User: The target is a cyanophage baseplate Pam3 plug gp18 domain-containing protein from Alphaproteobacteria.

Target sequence: MIEIPVIDAPDQELSVVLSDRRCTFRLRYNQTSDRWAFDLALDDQPVLCGRRIVVGRDLFEGLGLGLGILFALGGDDPGRDAFTTGSVRLYHAGLADVAVLSP

Starting nanobody, numbered sequentially along the chain: QVQLQESGGGLVQPGGSLRLSCAASGDDFSFSVVGWYRQAPGHQRELVAVKGSGGSTTYTESVKGRFTISRDNARKMVYLQMNSLKPEDTAVYYCNAEKFHLYGGDIYPDEYWGQGTQVTVSS

This is the structural model for those sequences.
Amino acid sequence: MIEIPVIDAPDQELSVVLSDRRCTFRLRYNQTSDRWAFDLALDDQPVLCGRRIVVGRDLFEGLGLGLGILFALGGDDPGRDAFTTGSVRLYHAGLADVAVLSP
Amino acid sequence: QVQLQESGGGLVQPGGSLRLSCAASGDDFSFSVVGWYRQAPGHQRELVAVKGSGGSTTYTESVKGRFTISRDNARKMVYLQMNSLKPEDTAVYYCNAEKFHLYGGDIYPDEYWGQGTQVTVSS
Repeated sequence: MIEIPVIDAPDQELSVVLSDRRCTFRLRYNQTSDRWAFDLALDDQPVLCGRRIVVGRDLFEGLGLGLGILFALGGDDPGRDAFTTGSVRLYHAGLADVAVLSP
Repeated sequence: QVQLQESGGGLVQPGGSLRLSCAASGDDFSFSVVGWYRQAPGHQRELVAVKGSGGSTTYTESVKGRFTISRDNARKMVYLQMNSLKPEDTAVYYCNAEKFHLYGGDIYPDEYWGQGTQVTVSS
């Protein structure tokens, strides 16, 4: 299980390897809503655009990717500084990690 | 109940080293993640390092190569080795542990925090 490090920029792109697949995230802050959304590409192929980041839910839900779960945890959905202050944290749990989580 | 207690903070010159310790007491040491956060005066609390139960680690960029998080499950301890300390590292450092629960598509944590230990880096 890893934390996805979000930097202090309102539009950013980061790449990580998850379950041997290159995942490219584009994270964008929407100033009007005070919320973040992301795009996802796998092996440079786009699979998702504009999914809003909400806390406490599987952000990979419905995609059938076989990569485990992506989720955000915090007291409220993330505002502009939430990731850099750590008030919201973005995690990836691989399939092996998910198998040992408590209900 | 789970309690976290930090130690090892203090005053150190730039370029120096400190090792922070966090003792967990209570039931068991089955946390999904353990970590260290810090808060400088006038700033929000920020992530320093996180270590998952599977052994993966994540560091904020400003501490990569200088800080090392470790855990000792048998002793119920979390550590932060801080090398090449800079004045910018001056903060109160907090130990954190979390148990994640998954039910359906819902994920939620039980969070545990220590009271903090002061680290001051000044010449």

Model: Every structure and binding effect here is a model's prediction, plausible but unmeasured.

User: What does L102V do in the binder's CDR3?

Model: It is predicted to be harmful, so the starting design remains the baseline. Binder L102 rests against target I69 and L101 and makes a backbone hydrogen bond with target S102. With valine, the model cannot place the binder reliably. The shorter side chain may anchor this loop less well, but there are no dependable new contacts to check.

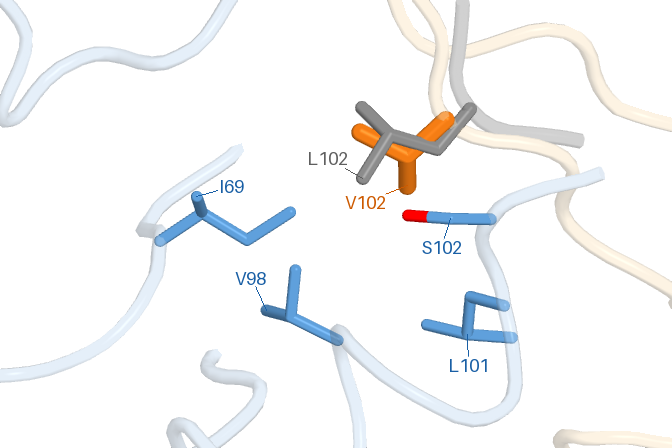
L102V near target I69, V98, L101 and S102, with the old side chain gray, the new one orange and target residues blue. Each close-up shows one of several predicted models, with close polar atoms joined by dashes; the description keeps to bonds found in a majority of the models.

User: And I107W, in the same loop?

Model: This mutant is expected to be a weaker binder and is dropped. Binder I107 nestles among target R57, I69, F71 and L73, with its backbone bonded to target G56. Tryptophan leaves the binding arrangement uncertain, perhaps because its double ring is too bulky for that largely hydrophobic patch.

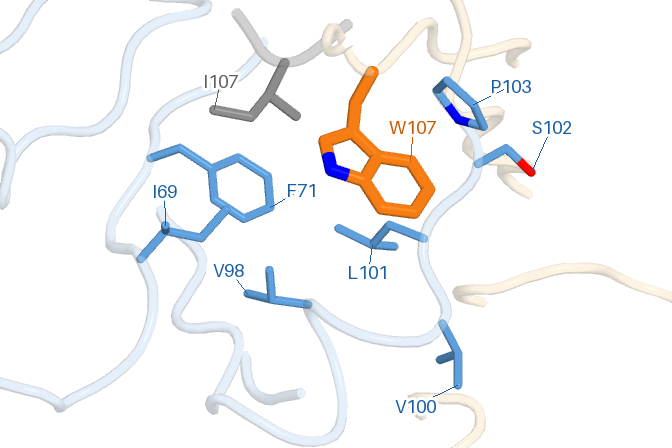
I107W laid onto the baseline pose, with target I69, F71, V98 and L101.

User: What about G105S+D106S, also in CDR3?

Model: The modelled interface improves, making this the baseline. Binder S105 keeps glycine's backbone hydrogen bond to target D58 and adds packing and a hydrogen bond with target E61. Binder S106 hydrogen-bonds to target R57, which the aspartate only grazed. Small hydroxyl groups seem to suit this charged edge, though the pair does not show which serine matters.

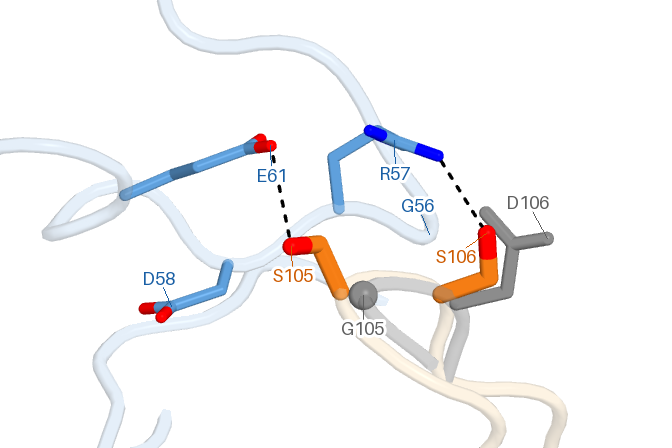
G105S+D106S beside target G56, R57, D58 and E61.

User: With those serines present, how does L102V fare?

Model: It is less likely to bind, by the model, and leucine stays. Binder V102 touches target L101 but loses I69, and its backbone bond moves from target S102 to L101. Binder I107 also gains contact with target G56 while losing L73. The loop appears to settle differently, at the cost of hydrophobic packing.

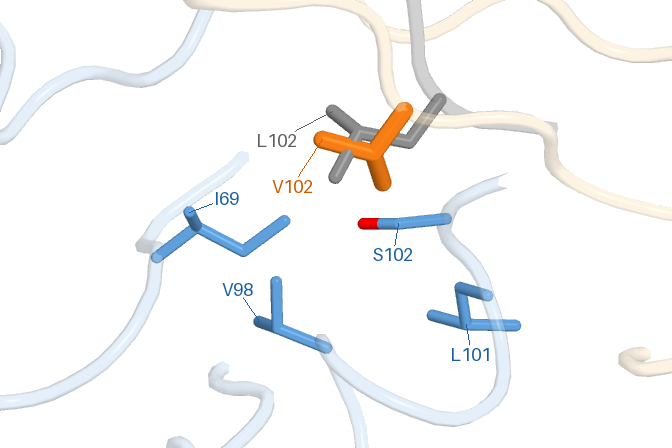
L102V with target I69, V98, L101 and S102.

User: What happens with S53I in CDR2?

Model: The replacement is predicted to be harmful and is not kept. Binder S53 has no consistent partner on the target, and the isoleucine mutant has no trustworthy placement. The contacts do not explain this result.

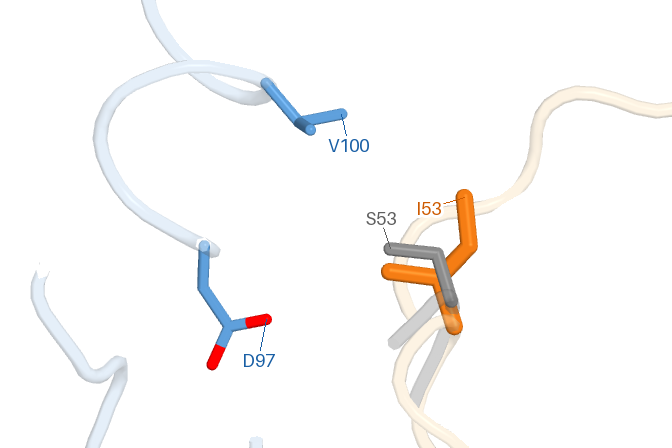
S53I shown with target D97 and V100.

User: How about Y103W+I107K in CDR3?

Model: A much weaker binder is expected, so the baseline stands. Binder Y103 only brushes target P103, whereas I107 contacts target R57, D58, I69, F71 and L73. The model finds no convincing complex for the mutant. Burying lysine's charge among hydrophobic residues is a plausible cause, but the tryptophan could contribute too.

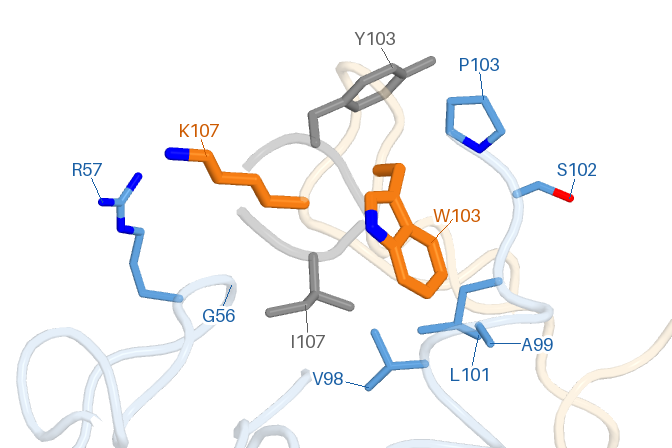
Y103W+I107K laid onto the baseline pose, with target G56, R57, L101 and P103.

User: What does G52L do in CDR2?

Model: The modelled interface improves greatly, and this mutant becomes the baseline. Glycine hardly reaches target M1, while leucine lies against target M1, I2 and Y91, probably filling a vacant hydrophobic space. Elsewhere, binder V50 gains contact with target R89, binder E98 loses its salt bridge to that arginine, and the backbone bond of binder L102 shifts from target S102 to L101.

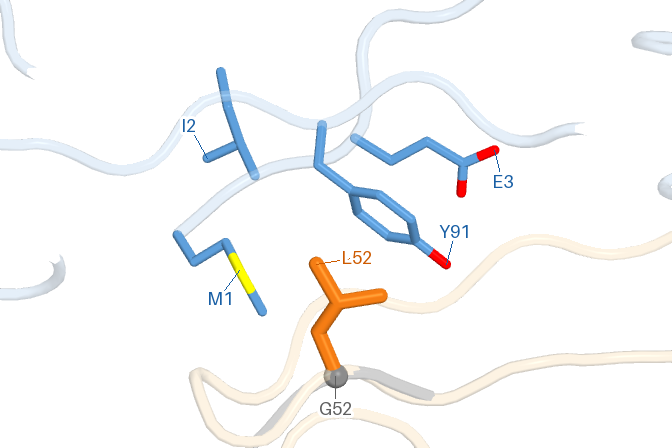
G52L with the old binder laid onto the new pose, beside target M1, I2, E3 and Y91.

User: And F100W+H101L in CDR3?

Model: The pair is predicted to be harmless but no advance, so it is not adopted. Binder W100 keeps phenylalanine's contacts with target M1, F71, L73 and Y91 and adds target L101, while binder V33 loses target Y91. At binder position 101, either residue merely skims the target. The hydrophobic surface seems to accept either aromatic ring at binder position 100.

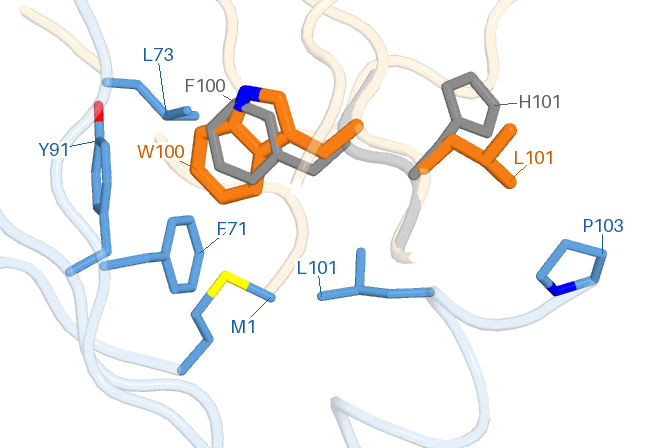
F100W+H101L among target M1, F71, L73, Y91, L101 and P103.

User: What follows from L52Y?

Model: The modelled interface deteriorates, and leucine is retained. Tyrosine still meets target Y91 and forms a hydrogen bond to target E3, but gives up M1 and I2. Binder T58 loses its own bond to E3, and binder V33 and V50 lose their contacts with target Y91 and R89, respectively. New CDR3 contacts with target S102 and P103 apparently do not compensate.

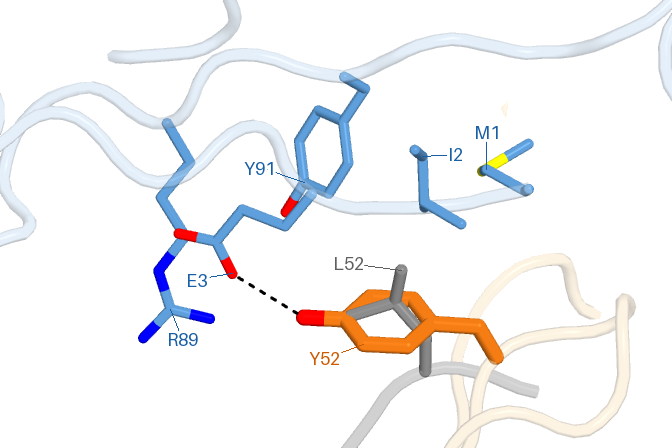
L52Y near target M1, I2, E3, R89 and Y91.

User: How does S105D compare with the baseline?

Model: It is about as likely to bind, by the model, so serine stays. Aspartate preserves the backbone bond to target D58 and the packing against target E61, but loses the hydrogen bond to E61 and brings negative charge near both. That might be expected to hurt, and the contacts do not reveal why it is tolerated.

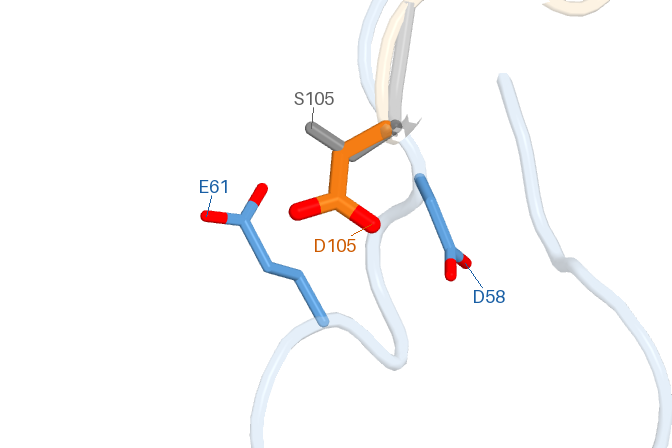
S105D beside target D58 and E61.

User: What about T58H in CDR2?

Model: Predicted binding is essentially unchanged, and the baseline keeps threonine. Both side chains lie against target E3, but only threonine hydrogen-bonds to it. That bond therefore looks dispensable, at least with histidine in its place.

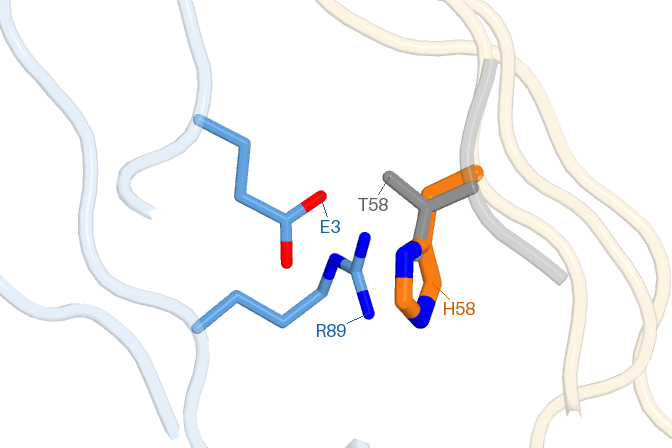
T58H near target E3 and R89.

User: What is the effect of L52R+L102F?

Model: It is predicted to be very harmful and is set aside. In the baseline, binder L52 covers target M1, I2 and Y91, and binder L102 meets target I69 and L101. With both replaced, no reliable arrangement emerges. Arginine's charge may suit the first patch poorly, though this mutant cannot separate the two replacements.

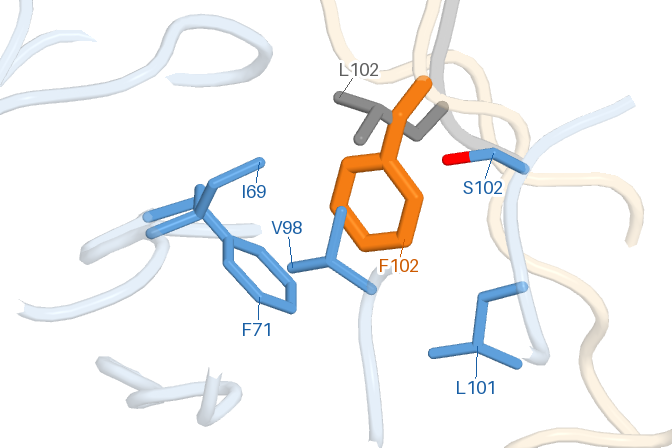
The L102F replacement with target I69, F71, V98, L101 and S102.

User: And S32R+S106D, spanning CDR1 and CDR3?

Model: This mutant is far less likely to bind, by the model, and is not carried forward. Binder S32 has only glancing contact with target M1 and L101, while R32 presses against L101 and forms a salt bridge with target D97. Binder position 106 goes from grazing target G56 to a salt bridge with target R57. These contacts look favorable and leave the decline unexplained.

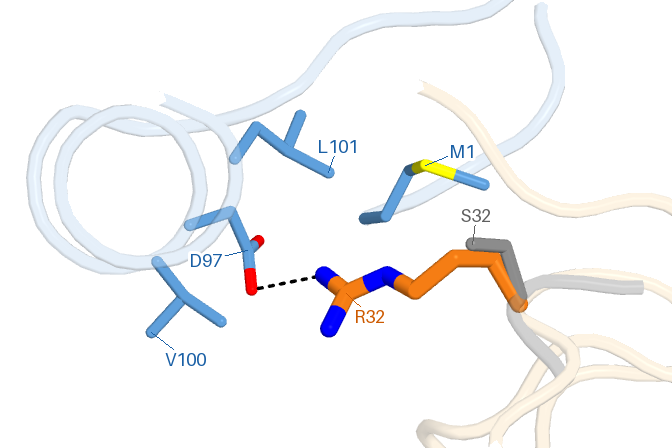
The S32R replacement near target M1, D97, V100 and L101.

User: How does L52F fare?

Model: The modelled interface deteriorates sharply, so L52 stays. Phenylalanine touches target E3 and Y91 but misses M1 and I2, and binder V33 and V50 again lose target Y91 and R89. Together with the tyrosine mutant, this suggests that branched leucine fits a space that flat rings cannot, so hydrophobicity alone is not enough.

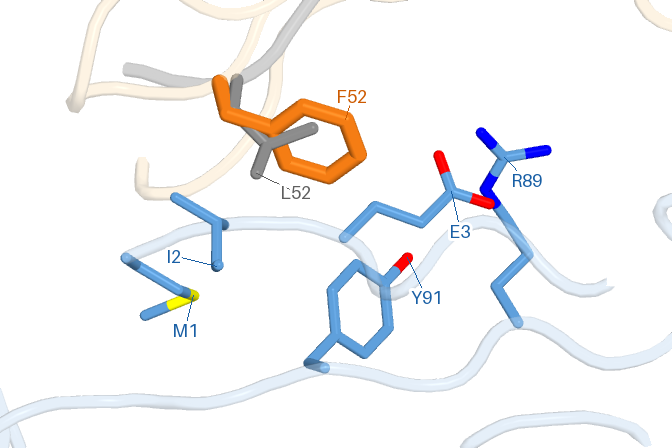
L52F beside target M1, I2, E3, R89 and Y91.

User: What does L102F+Y103N do?

Model: It is expected to bind about as well as the baseline, which stays as it is. Binder F102 keeps target I69 and L101 and adds V98, and binder H101 gains contacts with target S102 and P103. Meanwhile, binder N103 loses tyrosine's contact with P103, and binder S105 lets go of target D58 and E61. Gains and losses may cancel. Since phenylalanine is tolerated here, arginine becomes the likelier problem in L52R+L102F.

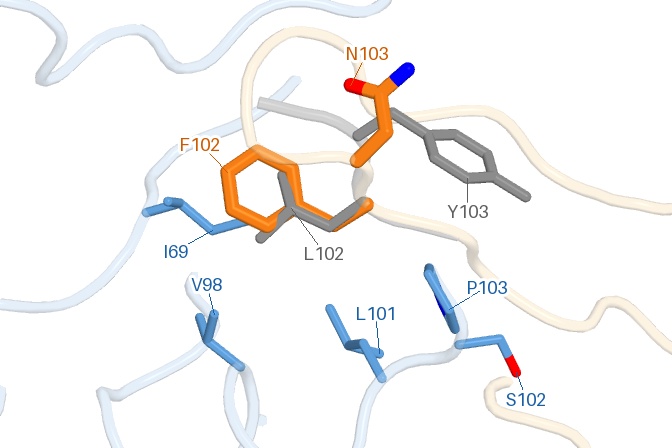
L102F+Y103N with target I69, V98, L101, S102 and P103.

User: What about L102V on the present baseline?

Model: Here it is predicted to be helpful and joins the baseline. Valine preserves leucine's packing against target I69 and L101 and its backbone bond to L101, while binder F100 now reaches that target leucine too. The only sequence difference from the previous L102V mutant is G52L. Binder L52 may seat the nanobody so that a shorter side chain suffices and leaves room for F100.

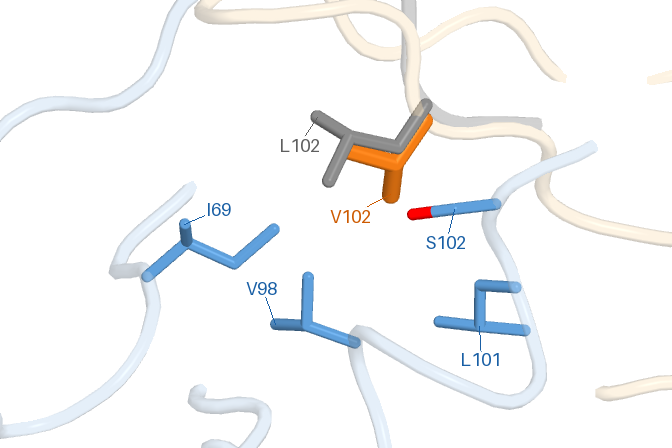
L102V among target I69, V98, L101 and S102.

User: And S106D by itself?

Model: It is predicted to be harmless, with no gain, so serine remains. The hydrogen bond to target R57 gives way to faint contact with target G56 and R57, and binder L47 loses contact with target G86. This hints that S32R drove the decline in S32R+S106D, and G105S the gain in G105S+D106S, although the baselines differ.

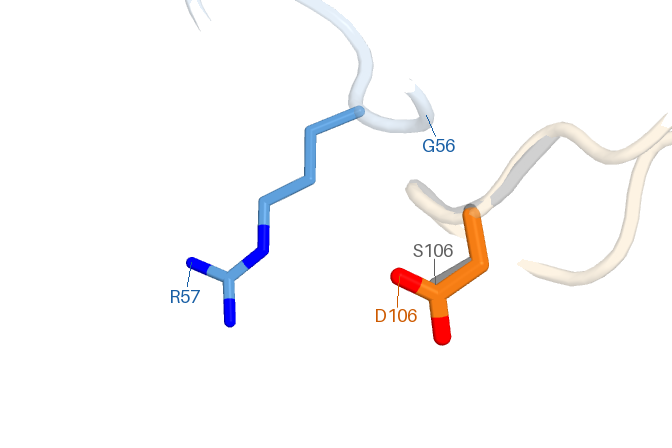
S106D beside target G56 and R57.

User: What happens with H101W+S105R?

Model: The mutant is expected to be a far weaker binder and is discarded. Binder W101 rests on target P103, where histidine only brushed target L101. Binder R105 keeps the backbone bond to target D58 and contact with E61, but loses serine's hydrogen bond to E61 without forming a salt bridge. Binder L47, T58 and I107 lose packing against target G86, E3 and D58, respectively. The added bulk may shift the whole binder, but neither replacement can be singled out.

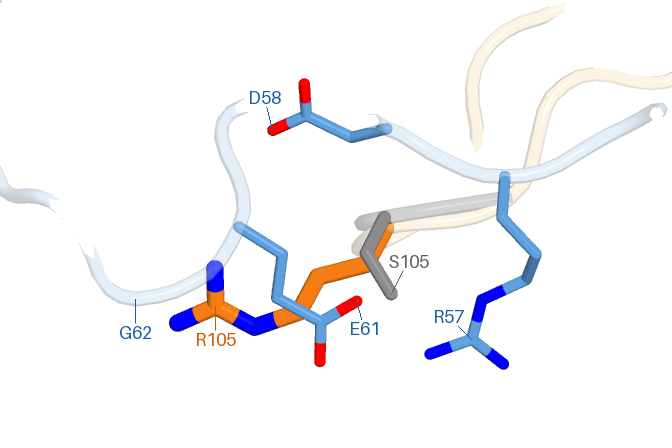
The S105R replacement near target R57, D58, E61 and G62.

User: Which design is best overall, and what does this target want from a binder?

Model: The best carries G52L+L102V+G105S+D106S. By the model, it is far more likely to bind than the starting nanobody, and its interface is confidently predicted.

Its sequence: QVQLQESGGGLVQPGGSLRLSCAASGDDFSFSVVGWYRQAPGHQRELVAVKLSGGSTTYTESVKGRFTISRDNARKMVYLQMNSLKPEDTAVYYCNAEKFHVYGSSIYPDEYWGQGTQVTVSS

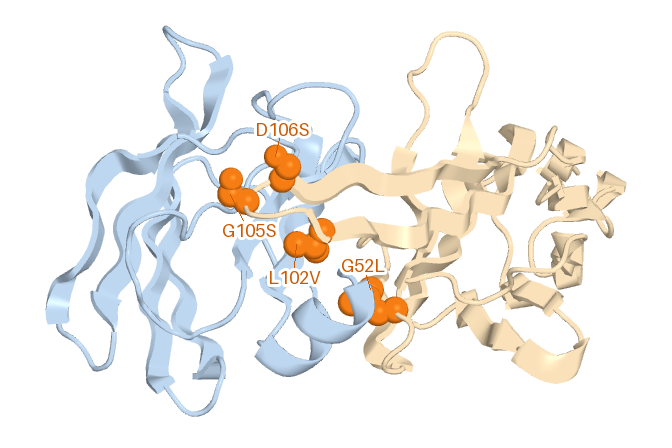
The whole final complex, with the target pale blue, the binder pale orange and side chains that differ from the start as orange spheres.

The predictions favor a closely fitted hydrophobic center. That means leucine at binder position 52 against target M1, I2 and Y91, an aromatic at position 100 over target M1, F71, L73 and Y91, and isoleucine at position 107 against target I69, F71 and L73. Binder position 102 suits a hydrophobic residue that reaches target I69 and L101, with valine preferred only once L52 is present.

Around that center, they favor small polar residues, such as binder S105 beside target D58 and E61, with aspartate tolerated at either 105 or 106. The best design also holds target R89 through binder Y37, V50 and E98, whose salt bridge is present again, though no mutant tests those positions.

They disfavor aromatic rings and probably arginine at binder position 52, tryptophan and probably lysine at 107, isoleucine at 53, probably arginine at 32, and the H101W+S105R pair. Overall, the predictions reward side chains that match the shape of the hydrophobic surface more than added bulk or extra salt bridges.